Researcher: An arginine stands at the edge of a largely nonpolar site on our target, gas vesicle protein K.

The target sequence is: MPLEIDADNLKHGLLGLVIALLEIIKDALKLQALARMDDGSLEENEIERLGRAMLDLDRAIEEMKLEQGVTESVKSVRDGLDRIVDDVVDRILNPRRWEEELD

The starting minibinder is: SRSALDELADAFRDMKRRFKKAFERVLDAWRDIARRRRRDDDDDDDDDDDDDAERDERIYRLIKRLQRLADDFFEDIFDELERLRRRRRR

Predicted starting complex, target first:
Amino acid sequence: MPLEIDADNLKHGLLGLVIALLEIIKDALKLQALARMDDGSLEENEIERLGRAMLDLDRAIEEMKLEQGVTESVKSVRDGLDRIVDDVVDRILNPRRWEEELD
Amino acid sequence: SRSALDELADAFRDMKRRFKKAFERVLDAWRDIARRRRRDDDDDDDDDDDDDAERDERIYRLIKRLQRLADDFFEDIFDELERLRRRRRR
Repeated sequence: MPLEIDADNLKHGLLGLVIALLEIIKDALKLQALARMDDGSLEENEIERLGRAMLDLDRAIEEMKLEQGVTESVKSVRDGLDRIVDDVVDRILNPRRWEEELD
Repeated sequence: SRSALDELADAFRDMKRRFKKAFERVLDAWRDIARRRRRDDDDDDDDDDDDDAERDERIYRLIKRLQRLADDFFEDIFDELERLRRRRRR
């Protein structure tokens, strides 16, 4: 008796992963744009155009998540990536200093 | 049920189109910043402002490289979906 491949599971897994990667790209571009806006080297019209373009990109990604119903899948991918980074940083930096300070 | 994978491929195609359209607006904004920096290069080119022009050009090239990576990523996805379609027909 064959089991059908569940299209919703395939959709949520693949679409969620793809949109999470696009969102990571967008976040990196946003950090670059904010850094350039903060260093005072851009003219007012450039700040407005870059800011609008970044908001449009962010909106496009949010609309994709809502239309495809994958907002929680994207969040789970992003949270999993954050936990991996946090675990590595903790293992590299910490436990001995914490104990030494308590003594 | 004829083509759940076809519907998924259509969703990815629409996502690619919409992402690229919005991404190009960011790229165009950055291109205009770099072009303005080149024109202002006529001034004294004092001390350390040269780094700003080179930084803007480097950022623009990074954004273009990210665009190509996203295109390649979508192509890989479409190739995998096609392989899955053929395997499921067995």

How do they meet?

Modeller: The binder's first helix lays nonpolar side chains along the site, flanked by salt bridges, and its second helix runs alongside. Every structure and outcome here is computed, not measured.

Researcher: All swaps are in the binder. Is leucine in place of Ile33, with asparagine in place of Phe74, positive, negative or null for affinity?

Modeller: Strongly negative, by prediction. Ile33 rests against target Leu42 and Glu46, and Phe74 covers target Val18 and Leu22. The mutant has no reliable placement. Polar asparagine probably suits that greasy patch poorly, though neither swap is isolated.

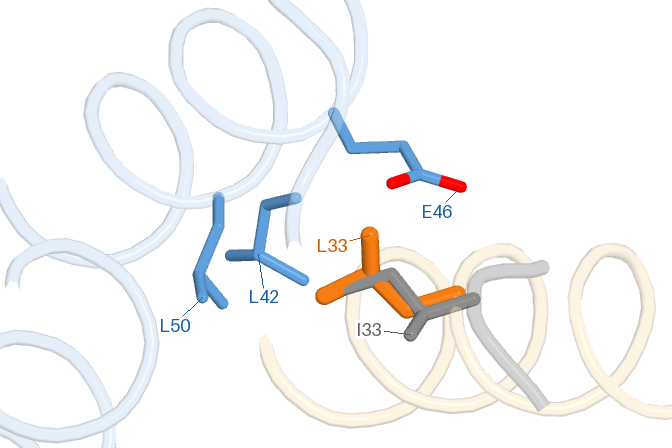
Leucine (orange) in place of Ile33 (gray), overlaid on the earlier pose, with target Leu42, Glu46 and Leu50 (blue). In every panel, a dashed line is a polar contact in that particular model; a bond that most other predictions lack is treated as absent in the text.

Researcher: With phenylalanine in place of Met15, leucine in place of Phe19 and lysine in place of Arg36, would the binder lose grip?

Modeller: Yes, its predicted grip loosens greatly. Met15 and Phe19 cover target residues including Ile19, Leu22 and Leu57, while binder Arg36 pairs with target Glu43 and Glu46. Reshaping these side chains may spoil the fit, but no dependable pose shows how.

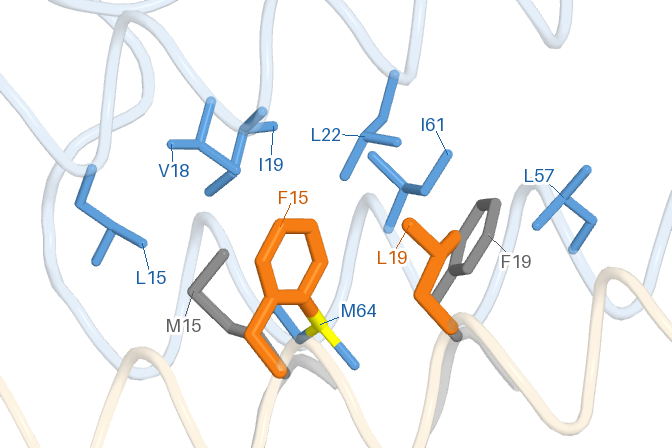
Phenylalanine and leucine in place of Met15 and Phe19, with target Ile19, Leu22, Leu57 and Met64.

Researcher: Is complex formation favoured by methionine in place of Leu8, glutamate in place of Ile77 and alanine in place of Arg88?

Modeller: Predicted formation is essentially unaffected, so the starting sequence remains our working design. Met8 keeps leucine's partners and adds target Leu14, while binder positions 15 and 77 lose their packing against target Val18. These changes may cancel. Position 88 makes no lasting contact.

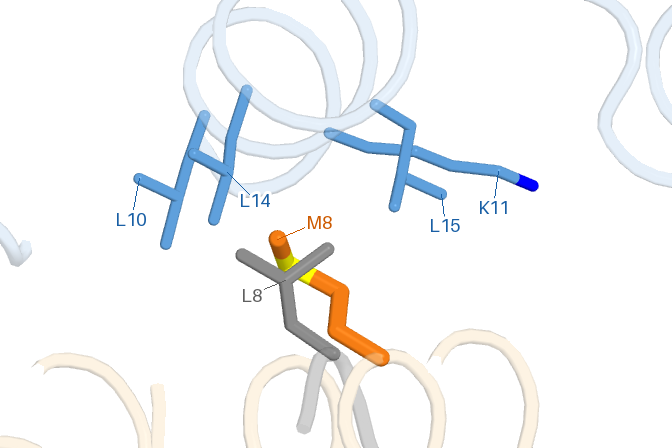
Methionine in place of Leu8, with target Leu10, Lys11, Leu14 and Leu15.

Researcher: Is binding impaired by asparagine in place of both Leu5 and Leu66, plus proline in place of Arg36?

Modeller: Yes, severely in the prediction, which gives no trustworthy pose. The leucines only graze the target but may support the binder's fold. Proline cannot replace arginine's salt bridges and probably disrupts the first helix.

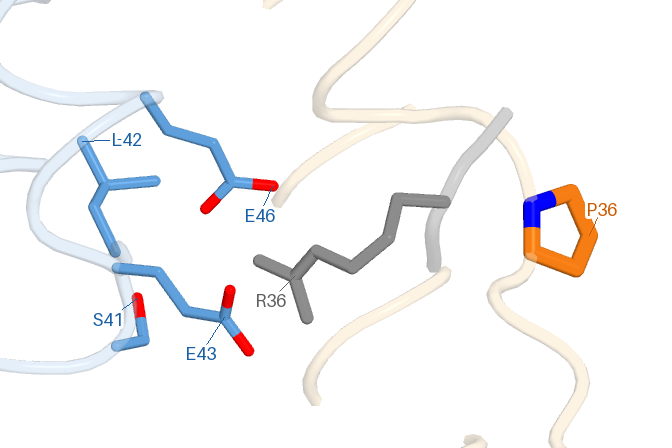
Proline in place of binder Arg36, with target Ser41, Leu42, Glu43 and Glu46.

Researcher: Does tyrosine in place of Phe12, with glutamate in place of Arg55, leave binding intact?

Modeller: No, predicted binding weakens, and the placement is uncertain. Phe12 sits among target Leu14, Leu15 and Val18, where a hydroxyl may be costly to bury. Arg55 pairs with target Asp39, which glutamate could repel.

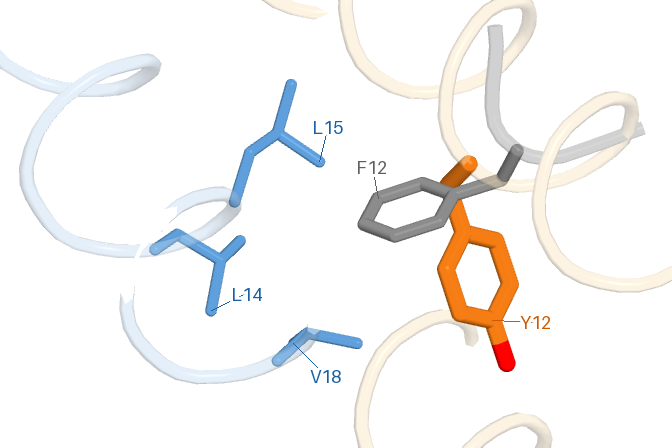
Tyrosine in place of Phe12, with target Leu14, Leu15 and Val18.

Researcher: Rate isoleucine in place of Met15, with phenylalanine in place of Leu62, for affinity.

Modeller: Strongly positive, by prediction, and this becomes the working design. Ile15 keeps target Ile19 and Met64 but gives up target Leu15 and Val18. Position 62 has no consistent target contact before or after, so contacts don't explain the gain. Isoleucine's lower flexibility or better packing within the binder might contribute.

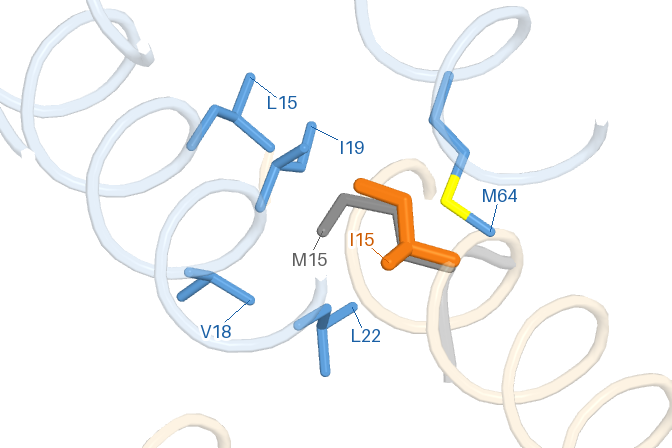
Isoleucine in place of Met15, with target Leu15, Val18, Ile19 and Met64.

Researcher: Would it lose grip with serine in place of Asp14, asparagine in place of Asp52 and valine in place of Ile59?

Modeller: No, its modelled grip tightens, and all three swaps join the working design. Asp14 sits near the similarly charged target Glu67, whereas Ser14 hydrogen-bonds to it. Asn52 has no stable target contact, and Val59 keeps isoleucine's contact with target Gln32. Relieved repulsion is a plausible reason, though the swaps aren't separated.

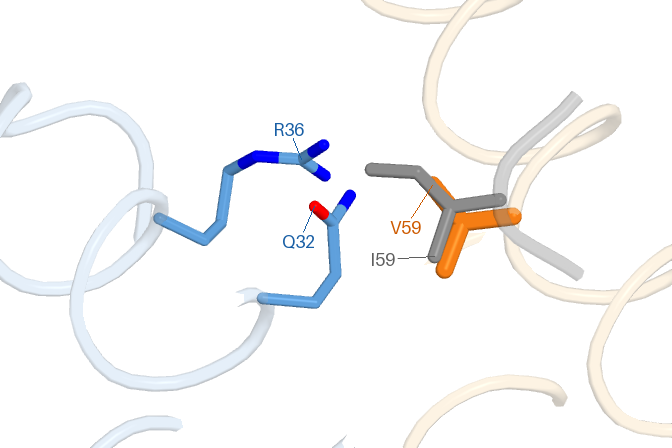
Valine in place of Ile59, with target Gln32 and Arg36.

Researcher: Is the complex favoured or disfavoured by isoleucine in place of Ala11, tyrosine in place of Arg18 and asparagine in place of Arg36?

Modeller: Heavily disfavoured, as computed, with no credible pose. Isoleucine may crowd target Leu15, where alanine fits. The neutral replacements also cannot reproduce the salt bridges from Arg18 to target Glu63 and Glu67, or from binder Arg36 to target Glu43 and Glu46.

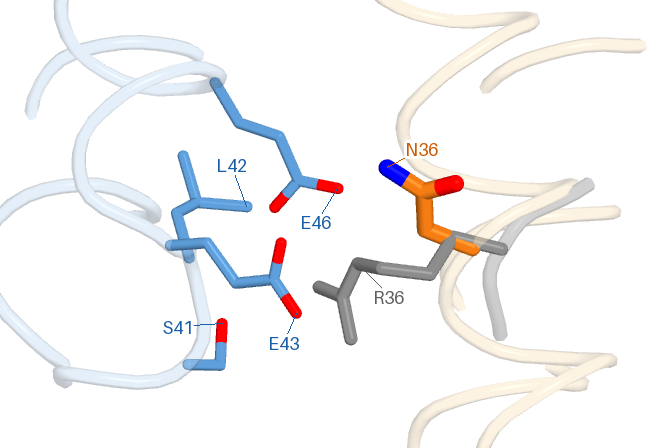
Asparagine in place of binder Arg36, overlaid on the earlier pose, with target Ser41, Glu43 and Glu46.

Researcher: Do lysine in place of Arg55, valine in place of Phe73 and leucine in place of Ile77 impair binding?

Modeller: Yes, the predicted loss is large. Lys55 lacks arginine's salt bridge to target Asp39, Val73 no longer reaches target Val18, and position 77 stays marginal. The second helix seems to lose useful reach.

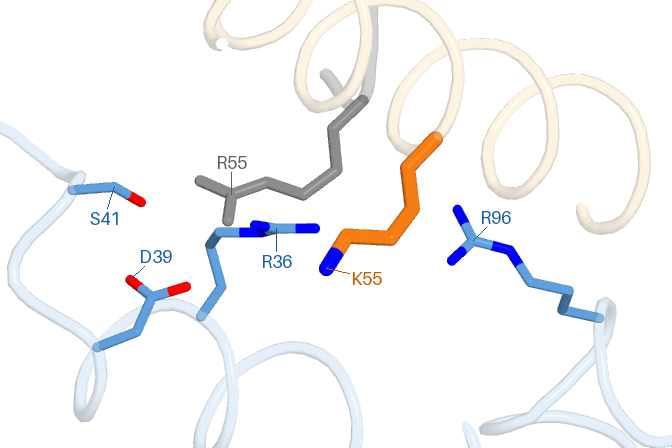
Lysine in place of Arg55, with target Arg36, Asp39, Ser41 and Arg96.

Researcher: Is binding left intact by glutamine in place of Leu8 and leucine in place of both Ser14 and Phe23?

Modeller: No, it is expected to weaken. Gln8 hydrogen-bonds to the backbone of target Leu10 but loses target Leu15. Leu14 cannot hydrogen-bond to target Glu67, and Leu23 only brushes target Leu29, which phenylalanine covers. The losses apparently outweigh the gains.

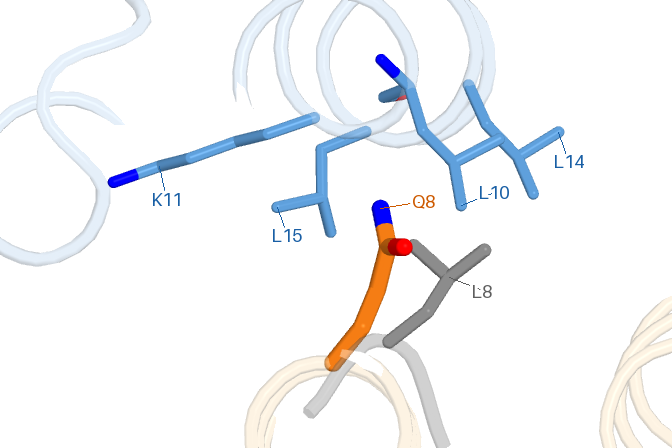
Glutamine in place of Leu8, with target Leu10, Lys11 and Leu15.

Researcher: How do glutamine in place of Arg18 and lysine in place of Arg55 rate for affinity?

Modeller: Negative, the prediction suggests. Gln18 still meets target Met64 and hydrogen-bonds to target Glu67, but arginine's salt bridges are gone. Lys55 again misses target Asp39. Lost charge pairing is the likely cost.

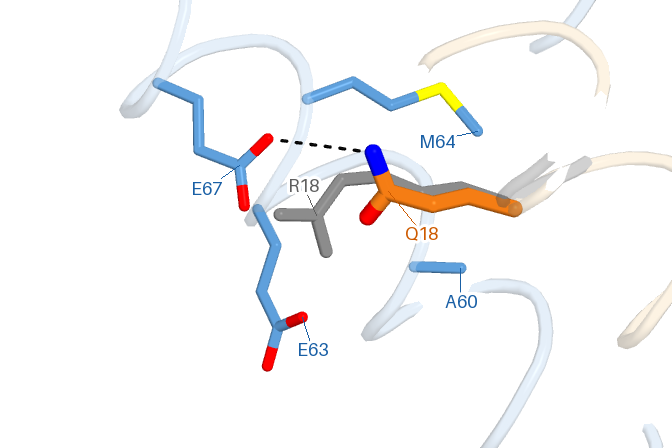
Glutamine in place of Arg18, with target Glu63, Met64 and Glu67.

Researcher: Would the grip loosen with leucine in place of Ala11, methionine in place of Ile15 and valine in place of Phe19?

Modeller: Yes, sharply as modelled, and the mutant cannot be placed with confidence. Phe19 spans target Leu22, Leu57 and Met64, probably too much surface for valine. Leu11 may crowd target Leu15, and Met15 reverses an earlier retained swap.

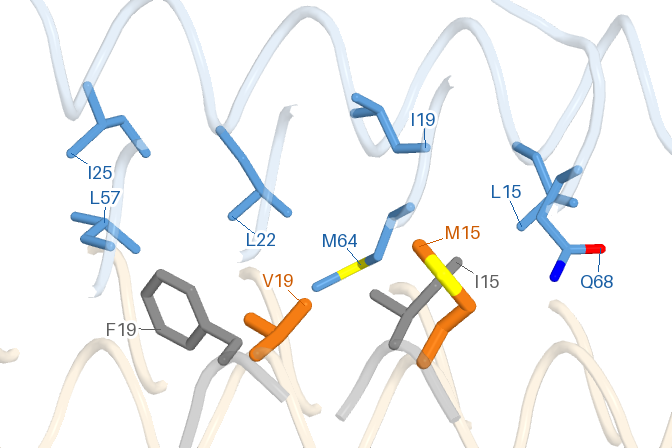
Methionine and valine in place of Ile15 and Phe19, with target Ile19, Leu22, Leu57 and Met64.

Researcher: Does tryptophan in place of Val26, with leucine in place of Arg37, favour or disfavour the complex?

Modeller: It is predicted to disfavour it. Trp26 gains target Leu29 and Leu50 but loses target Met54, and nearby binder Ala29 and Trp30 lose some packing, perhaps displaced by the bulky ring. Leu37 also forfeits arginine's hydrogen bonds to target Ser41.

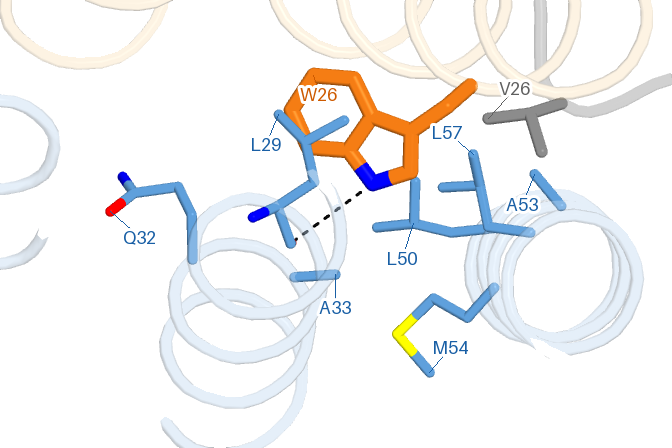
Tryptophan in place of Val26, with target Leu29, Leu50, Ala53, Met54 and Leu57.

Researcher: Is binding impaired by proline in place of Ala22 and threonine in place of Phe74?

Modeller: Yes, computed binding falls steeply. Pro22 keeps target Leu57 and adds target Ala60, but proline lacks the backbone hydrogen a helix relies on and may strain it. Thr74 loses phenylalanine's contact with target Leu22. Either could be responsible.

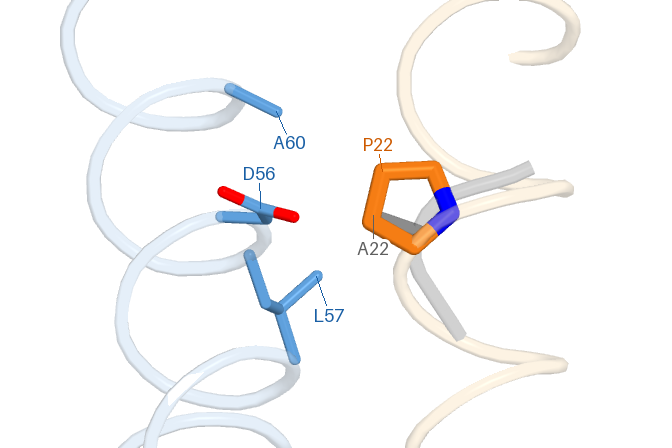
Proline in place of Ala22, with target Asp56, Leu57 and Ala60.

Researcher: Does glutamine in place of Arg25, with lysine in place of Arg55, leave binding intact?

Modeller: No, predicted binding drops. The salt bridges to target Asp56 and Asp39 disappear, and the replacements merely skim the surface. Every mutant with Lys55 fares worse, suggesting that positive charge alone is insufficient there, but that swap never appears alone.

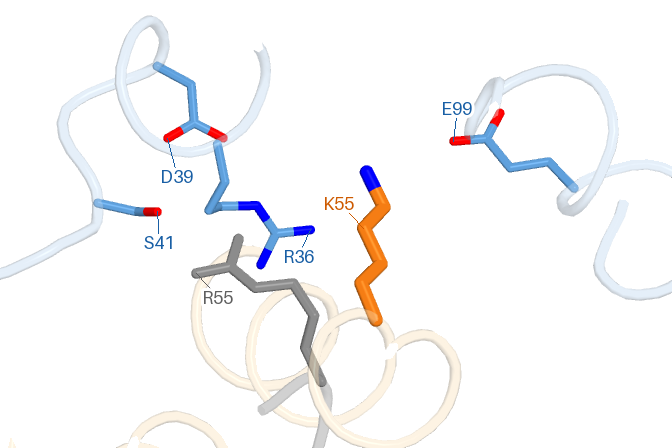
Lysine in place of Arg55, with target Arg36, Asp39, Ser41 and Glu99.

Researcher: Rate glutamate in place of Arg25, methionine in place of Val26 and arginine in place of Ile77.

Modeller: Strongly negative for predicted affinity. Glu25 puts a like charge beside target Asp56, probably turning attraction into repulsion. Met26 trades target Leu57 for target Leu29, Arg77 hardly meets the target, and binder Ser14 loses its hydrogen bond.

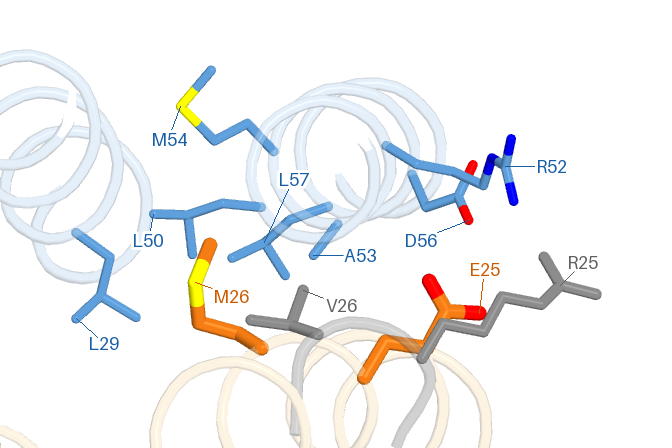
Glutamate and methionine in place of Arg25 and Val26, with target Leu29, Ala53, Met54 and Asp56.

Researcher: With serine in place of Ala29 and valine in place of Leu66, would the binder lose grip?

Modeller: No, its expected grip stays about the same, and neither swap is kept. Ser29 retains target Leu50 while losing target Arg49, and Val66 settles against target Ile25, which leucine only grazes. These modest changes seem tolerated together.

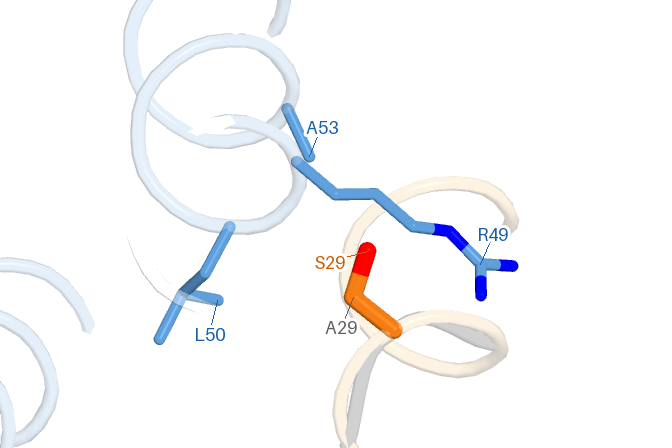
Serine in place of Ala29, with target Arg49, Leu50 and Ala53.

Researcher: Which design is best overall?

Modeller: The working design carrying Ser14, Ile15, Asn52, Val59 and Phe62. It is predicted to bind far better than the start, with a confidently modelled interface.

Its sequence is: SRSALDELADAFRSIKRRFKKAFERVLDAWRDIARRRRRDDDDDDDDDDDDNAERDERVYRFIKRLQRLADDFFEDIFDELERLRRRRRR

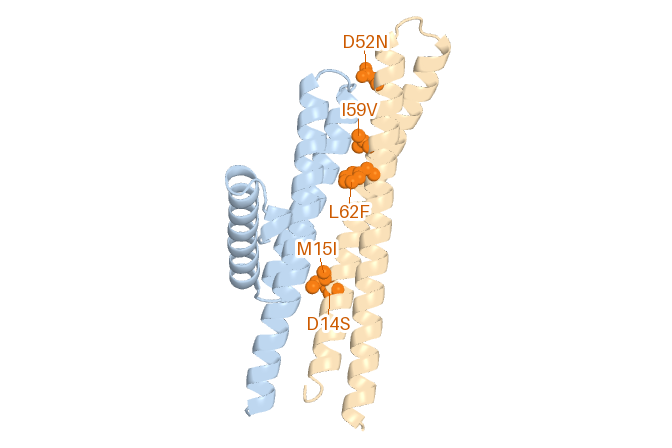
The final complex, with the target pale blue, the binder pale orange and side chains that differ from the start as orange spheres.

Researcher: What does this target want from a binder?

Modeller: The predictions favour a nonpolar stripe along the binder's first helix: aliphatic Leu8, Ile15, Val26 and Ile33, aromatic Phe12, Phe19, Phe23 and Trp30, and small residues at 11, 22 and 29. From the second helix, Phe73 and Phe74 cover target Val18 and Leu22.

Around that stripe, they favour arginines facing the target's acids: binder Arg18 with Glu63 and Glu67, binder Arg25 with Asp56, binder Arg36 with Glu43 and Glu46, and binder Arg55 with Asp39. The target's own Arg36 and Arg49 pair with binder Asp56 and Asp32, and a small, neutral hydrogen-bonding residue at binder position 14 appears to suit target Glu67.

They argue against proline in the first helix, acids facing acids, bulky replacements at 11 or 26, and smaller or more polar replacements for the contacting phenylalanines. Because every mutant combines swaps, each preference for a single position remains an inference.